The starting design is an 84-residue helical minibinder, set against an XRE family transcriptional regulator from Termititenax aidoneus.

Target sequence: MARAEEHYSPDWQVIKAVGQKIKAARLKKKLSIYKLSIYSGLNYVSISRIENGHKNLTVSTLYDLAKGLKVRAAELLV

Starting binder: SLEGLLSPAEKKIVKEVKAAVEKAIKEGKPLDEDLVAELGDEAHDLVFQGGQESSLLMQVIKNYFLKVFSKSPKARKVVKKIFQ

Structure prediction before any mutation:
Amino acid sequence: MARAEEHYSPDWQVIKAVGQKIKAARLKKKLSIYKLSIYSGLNYVSISRIENGHKNLTVSTLYDLAKGLKVRAAELLV
Amino acid sequence: SLEGLLSPAEKKIVKEVKAAVEKAIKEGKPLDEDLVAELGDEAHDLVFQGGQESSLLMQVIKNYFLKVFSKSPKARKVVKKIFQ
């Protein structure tokens, strides 16, 4: 039995663009990934991979990052 | 050694990471958890710019950071979070 997400290849161009927005917002706030990991409750490696476009993220994760960055989640969308 | 098992591209990345760390030391920066966070972000950027994310490369970089920051328990804790 195939999992539902196995039917689709995510749009990695969009995922990379969102990751770039997250990185830009973090750097504007002068935060390390380590500090963002603490503020968002996400682990360091996940944030690093998301920012670099190597990992997709859920809506819940996007909101955790927005909270950690003190921005609206819409500012991280493309 | 584990470093000897790396590809030439991965070895180049390790050399760049070591150079960034050595620069910070030469500048007199304290070897603390804040420096680990700063240099860890730079190391991850170098890994991704090089297209070479692999578990062996990350383990080699982690071991190097653990050696450099061996005298700070707080810094070592951050190294383990960054390179898990």

Everything described here, structures and outcomes alike, comes from computer prediction, and real binding may differ.

The binder leads with helix 2. Its D41 forms a salt bridge with target R26, rests against S32 and I33, and hydrogen-bonds to Y44 and the I33 backbone. Binder G40 and H44 also meet target Y44, and H44 hydrogen-bonds to target S48. Binder F48 lies across target S48, R49, N52 and H54, while binder D45 and E53 pair with target K23 and R49 respectively. From helix 4, binder V78 and K81 touch target Y34, and I82 touches target Y44.

Each round mutates the baseline, the best design so far.

## Round 1: position 37

Q: Is any binding benefit predicted from A37T?

A: None, it is a predicted liability. Binder A37, on helix 2, only grazes target S32 and Y34, whereas threonine presses against Y34. That contact does not explain the loss, though a side chain that branches close to the backbone may sit poorly in this helix.

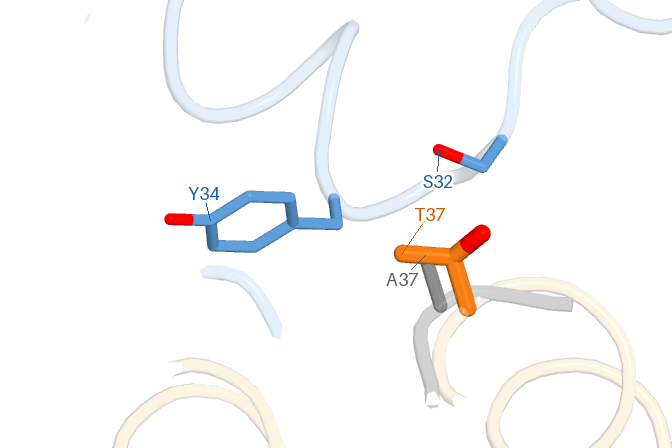
A37T beside target S32 and Y34, with the old side chain gray, the new one orange and target residues blue. Dashes in these pictures mark polar contacts in a single prediction; a bond that most other predictions lack is treated as absent in the text.

## Round 2: position 58

Q: Can the M58F variant out-bind the baseline?

A: Yes, it is predicted to. Neither side chain at this helix 3 position keeps a steady hold on the target, although binder E53 gains a hydrogen bond to target H54. The effect may be indirect, with the rigid ring steadying the binder's own packing. M58F joins the baseline.

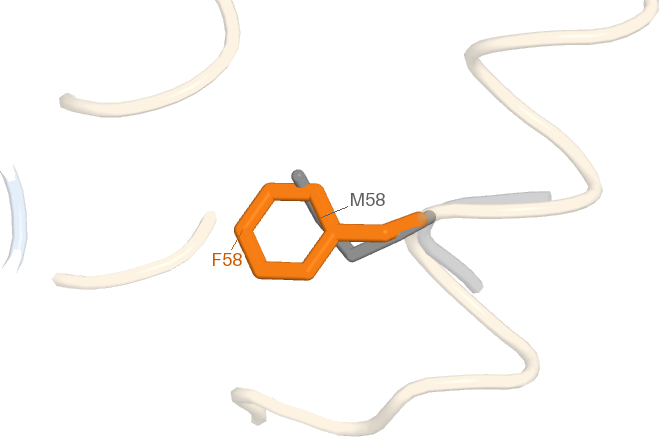
M58F, with no target residue near enough to draw.

## Round 3: positions 40 and 48

Q: How does predicted affinity change with G40N+F48Y?

A: It rises. Binder N40 keeps the backbone hydrogen bond to target Y44, and Y48 covers target S48 as well as R49, N52 and H54. Binder D45 gains a hydrogen bond to target N52, while H44 lets go of target S48 and E53 of H54. Asparagine may stiffen helix 2 relative to glycine, but the credit cannot be divided. Both mutations carry forward.

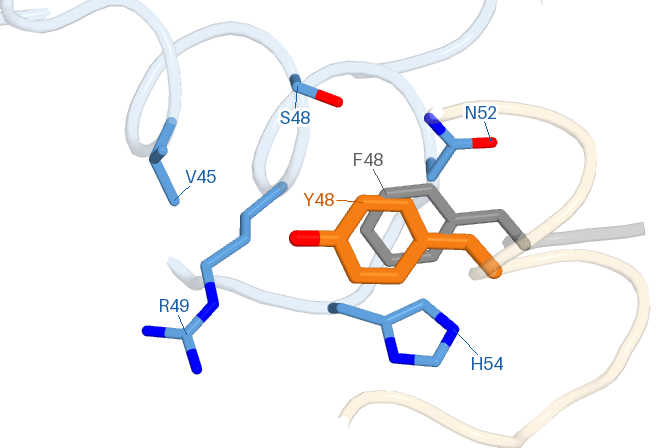
F48Y among target V45, S48, R49, N52 and H54.

## Round 4: positions 78, 81 and 82

Q: Does V78L+K81V+I82L undermine what the baseline does well?

A: Yes, severely, in the prediction. On helix 4, L78 still meets target Y34 and L82 reaches both Y34 and Y44, but V81 loses lysine's contact with Y34. Binder N40 gains a hydrogen bond to target Y44 as D41 leaves S32. Reshaping this patch may disturb helix 2, though no single mutation can be blamed.

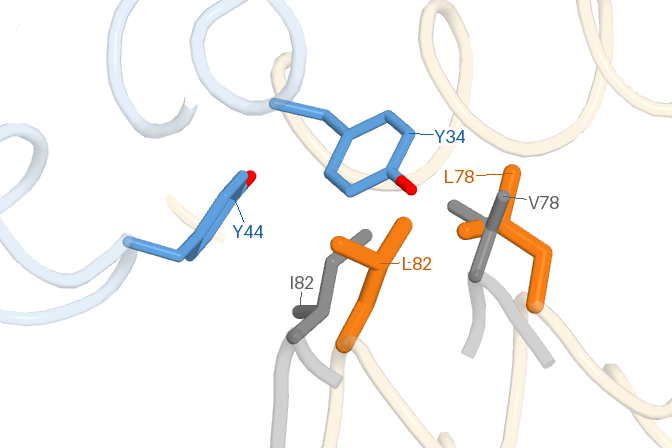
I82L and V78L beside target Y34 and Y44.

## Round 5: position 37

Q: What is the predicted binding outcome of A37E?

A: Greatly impaired binding. Where alanine hardly reaches the target, glutamate hydrogen-bonds to target S32, lies against S32 and Y34, and forms a salt bridge with K35. These contacts look favorable and do not explain the result, so a richer set of contacts is no guarantee of a better design.

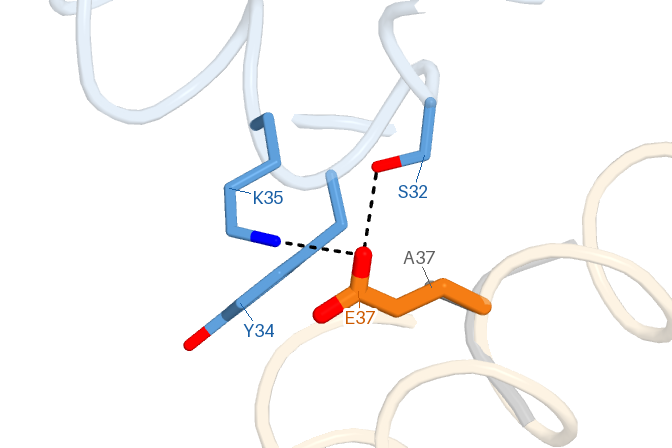
A37E with target S32, Y34 and K35.

## Round 6: positions 45 and 78

Q: Does D45E+V78L strengthen or weaken the modelled complex?

A: It weakens it sharply, leaving no reliable placement for the binder. In the baseline, D45 engages target K23 and N52, and V78 touches target Y34. Glutamate keeps the charge but may overshoot those partners; leucine could equally be responsible.

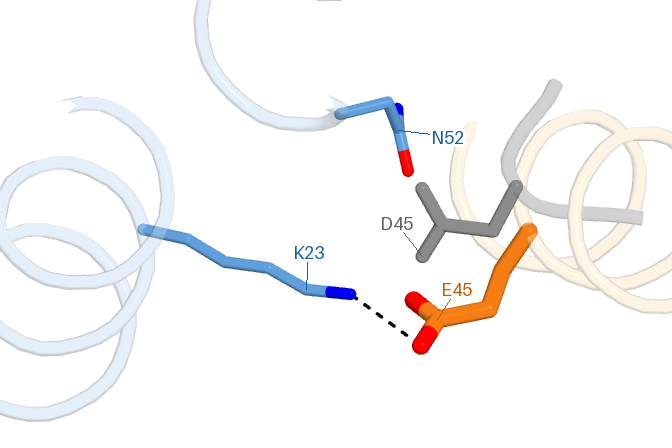
D45E near target K23 and N52.

## Round 7: positions 40, 48 and 78

Q: Any binding benefit from N40Q+Y48F+V78L?

A: None, the set is predicted to be a major liability. Binder Q40 retains the backbone bond to target Y44, and L78 stays on Y34. F48 still covers target S48, R49 and N52, but trades packing on H54 for a backbone hydrogen bond. So little change hardly explains the drop. V78L recurs in heavy losses, which makes it a suspect, though it has never appeared alone.

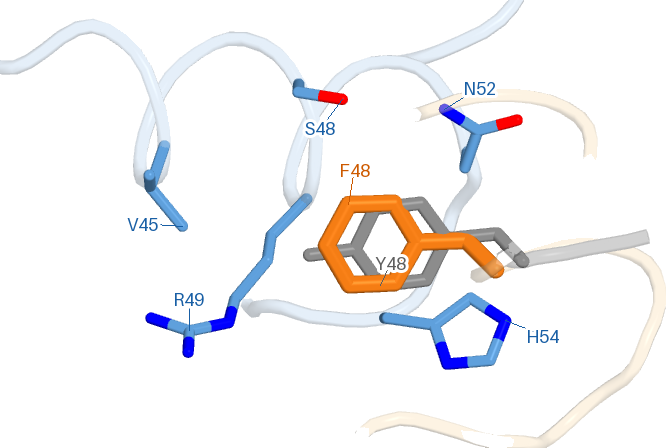
Y48F among target V45, S48, R49, N52 and H54.

## Round 8: positions 37, 48 and 78

Q: Can the A37E+Y48F+V78I variant out-bind the baseline?

A: Yes, the prediction says it can. Binder E37 again engages target S32, Y34 and K35. F48 keeps tyrosine's packing partners and adds a backbone hydrogen bond to target H54. I78 stays on target Y34, preserving valine's branching with slightly more bulk, and binder F58 now reaches target V45.

A37E alone fared badly, so its value seems to depend on the accompanying residues. All three mutations enter the baseline as a set.

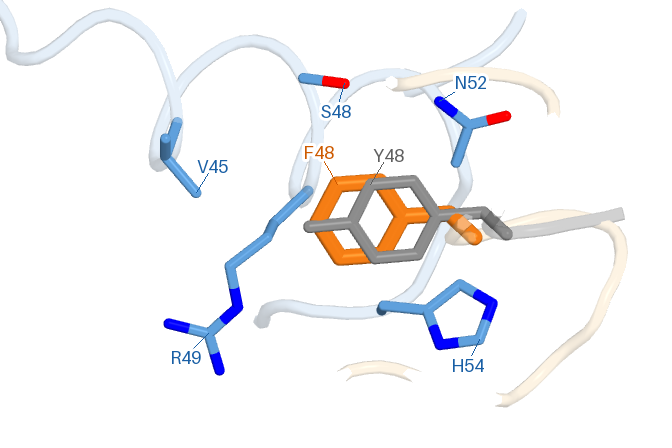
Y48F beside target V45, S48, R49, N52 and H54.

## Round 9: positions 9, 35 and 41

Q: What does A9S+L35F+D41G do to predicted affinity?

A: It falls steeply, and the binder finds no dependable position. Binder A9 and L35 have no lasting target contacts, whereas D41 ties together target R26, S32, I33 and Y44. Removing its side chain is the likeliest cause, although the other mutations could disturb the fold.

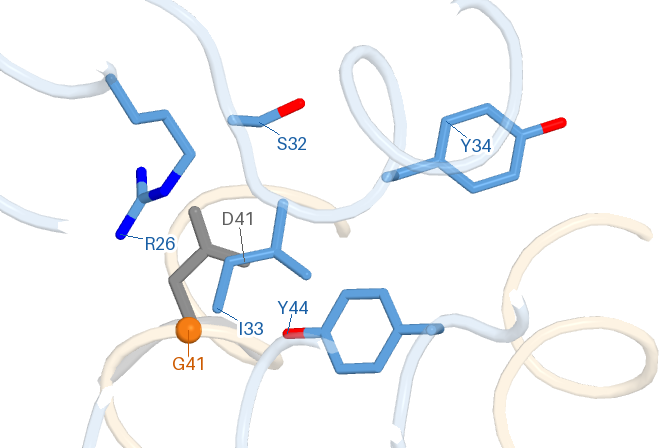
D41G, with the variant laid onto the earlier design's pose, near target R26, S32, I33, Y34 and Y44.

## Round 10: position 78

Q: Does I78W undermine the baseline's hold on the target?

A: Yes, the predicted damage is large, and no trustworthy arrangement emerges. Isoleucine fits against target Y34, and tryptophan's double ring is probably too bulky for that space.

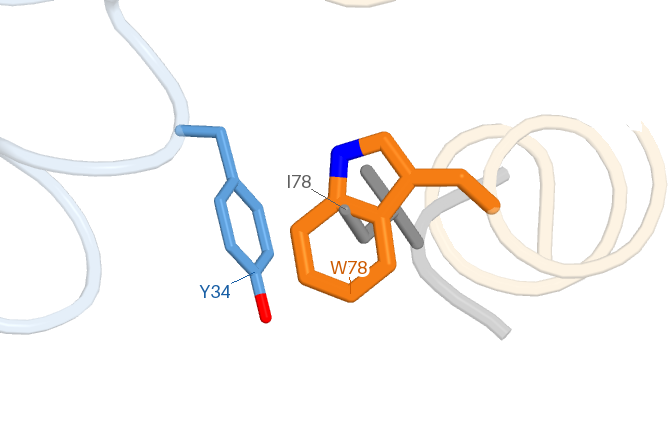
I78W beside target Y34.

## Round 11: position 53

Q: How would you characterise the binding outcome of E53Q?

A: Impaired binding is predicted. This binder loop residue exchanges its salt bridge with target R49 for a hydrogen bond, and binder F58 loses target V45. Glutamine is nearly glutamate's shape, so the negative charge is probably what matters.

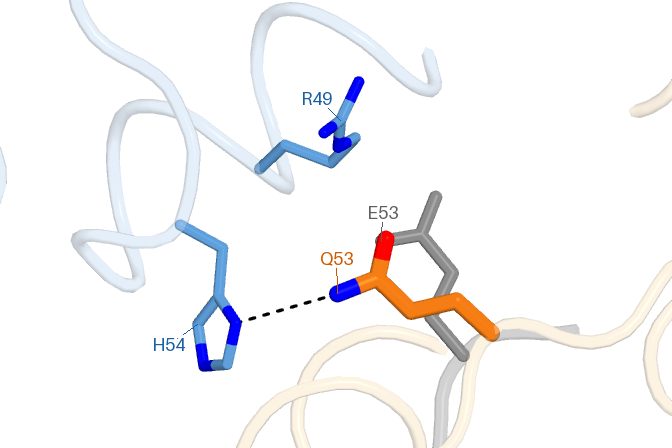
E53Q with target R49 and H54.

## Round 12: positions 48 and 82

Q: Does F48Y+I82V strengthen or weaken the complex?

A: It greatly weakens the predicted complex. Binder residue 48 abandons target S48, R49, N52 and H54 for I33, while V82 touches target Y34 as well as Y44. Tyrosine sat on the original patch in round 3, so its hydroxyl alone is an unlikely explanation. The smaller residue at 82, or the changed surroundings, may contribute.

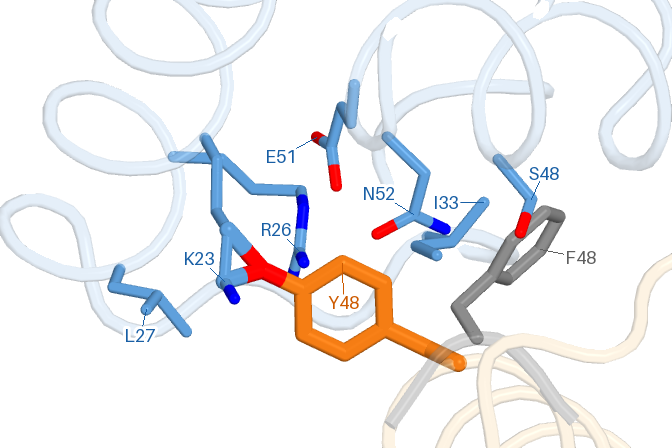
F48Y, with the old binder laid onto the new pose, near target K23, R26, L27, I33, S48, E51 and N52.

## Round 13: positions 37 and 44

Q: Is there a binding benefit from E37W+H44L?

A: No, a heavy cost is predicted. Binder W37 lies on target Y34 and Y44 but gives up the polar links to S32 and K35. L44 extends histidine's contact with target Y44 to V45 and S48. Meanwhile, binder D41 loses target R26 and S32, and N40 loses its backbone bond to Y44. The added hydrophobic bulk seems to displace polar anchors.

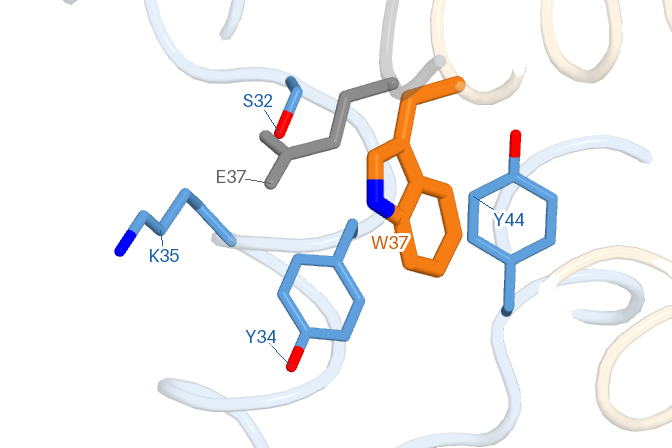
E37W with target S32, Y34, K35 and Y44.

## Round 14: positions 37 and 44

Q: Can the E37I+H44M variant out-bind the baseline?

A: No, it falls far short in the prediction. Binder I37 keeps only target Y34, and M44 touches target S48 in addition to Y44. The salt bridge from binder D41 to target R26 disappears again, suggesting that extra nonpolar contact here is a poor trade for charge pairing.

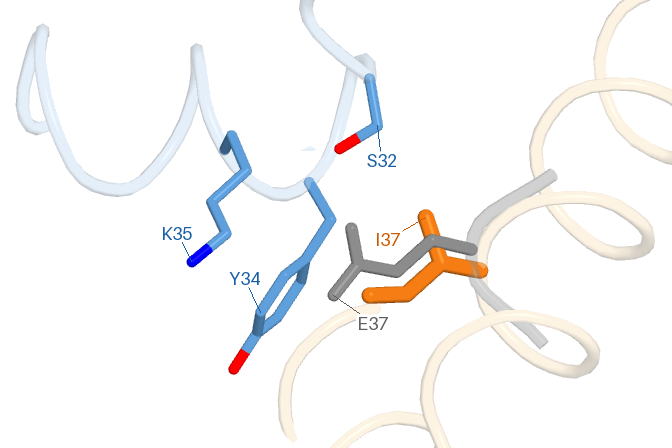
E37I with target S32, Y34 and K35.

## Round 15: positions 4, 44 and 81

Q: What change in predicted affinity follows G4A+H44M+K81E?

A: It drops sharply, with no credible docking arrangement. Binder G4, in a loop, has no steady target contact, but H44 rests on target Y44 and K81 on Y34. Losing the histidine ring or reversing the charge at 81 could each unsettle these contacts; this round cannot separate them.

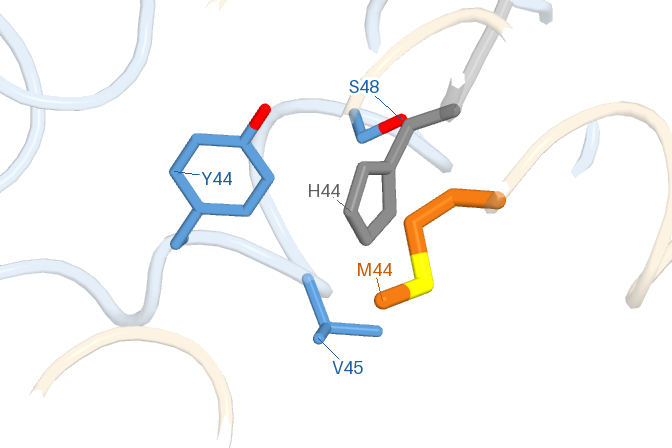
H44M near target Y44, V45 and S48.

## Round 16: positions 37 and 53

Q: Does E37Q+E53Q undermine what the baseline achieves?

A: Yes, it is predicted to. Binder Q37 keeps target S32 and Y34 but loses the K35 salt bridge. As in round 11, Q53 only hydrogen-bonds to target R49, and F58 leaves target V45. Because E53Q alone is already costly, the charge at 37 cannot be assigned a share.

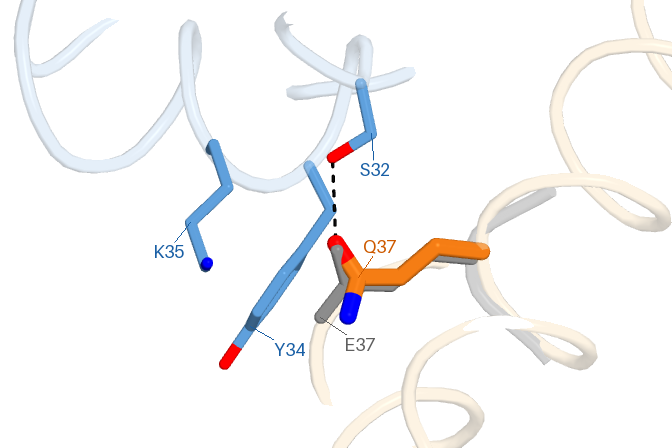
E37Q with target S32, Y34 and K35.

## Round 17: position 78

Q: What binding outcome is expected from I78F?

A: Severely impaired binding. Phenylalanine still touches target Y34, and binder K81 and I82 gain contacts with the target's tyrosines. However, binder N40 and D41 lose their hydrogen bonds to target Y44. The ring seems to favor helix 4 at the expense of helix 2, which fits the trouble with tryptophan.

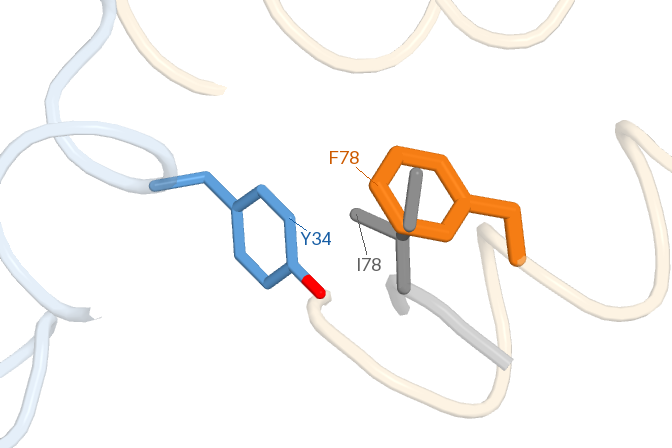
I78F beside target Y34.

## Round 18: positions 37 and 45

Q: Does E37V+D45N strengthen or weaken the predicted complex?

A: It weakens it greatly, and the binder shifts. V37 retains only target Y34, while neutral N45 merely brushes target K23 and N52. Binder D41 loses target R26, and F48 its backbone bond to H54. Removing both negative charges plausibly loosens helix 2 along its length.

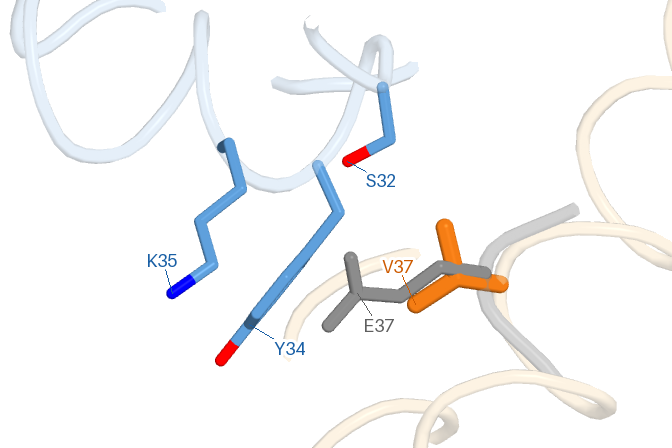
E37V with target S32, Y34 and K35.

## The resulting design

The best design is the round 8 baseline, carrying A37E+G40N+M58F+V78I, with position 48 back at phenylalanine. It is predicted to bind far better than the start, with a confidently modelled interface that also includes a backbone hydrogen bond from binder Q84 to target N43.

Final binder: SLEGLLSPAEKKIVKEVKAAVEKAIKEGKPLDEDLVEELNDEAHDLVFQGGQESSLLFQVIKNYFLKVFSKSPKARKIVKKIFQ

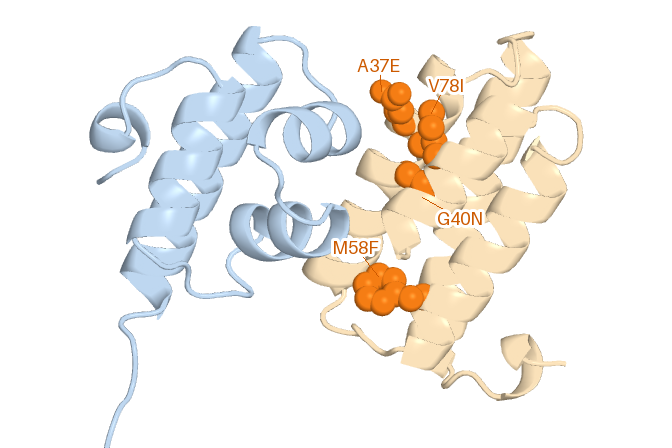
The final complex, with the target pale blue, the binder pale orange and side chains that differ from the start as orange spheres.

## What this target wants

The predictions favor acidic binder residues facing the target's positive charges: D41 at R26, D45 at K23, E53 at R49 and E37 at K35. D41 appears central, since it also bonds to target I33 and Y44. E53 has the clearest single-mutation support, while E37 is favored only in company with F48 and I78.

Around these, the predictions favor binder F48 across target S48, R49, N52 and H54, and F58 near target V45. Target Y34 is best met by compact, branched I78 together with K81, and target Y44 by binder N40, H44 and I82.

They disfavor large aromatic rings at binder position 78 and neutralizing position 53. With less certainty, because the mutations came in groups, they also disfavor leucine at 78, hydrophobic replacements at 37 and 44, and changes to D41, D45, K81 or I82. Above all, they argue against extra packing that costs helix 2 its polar bonds to target R26 and Y44.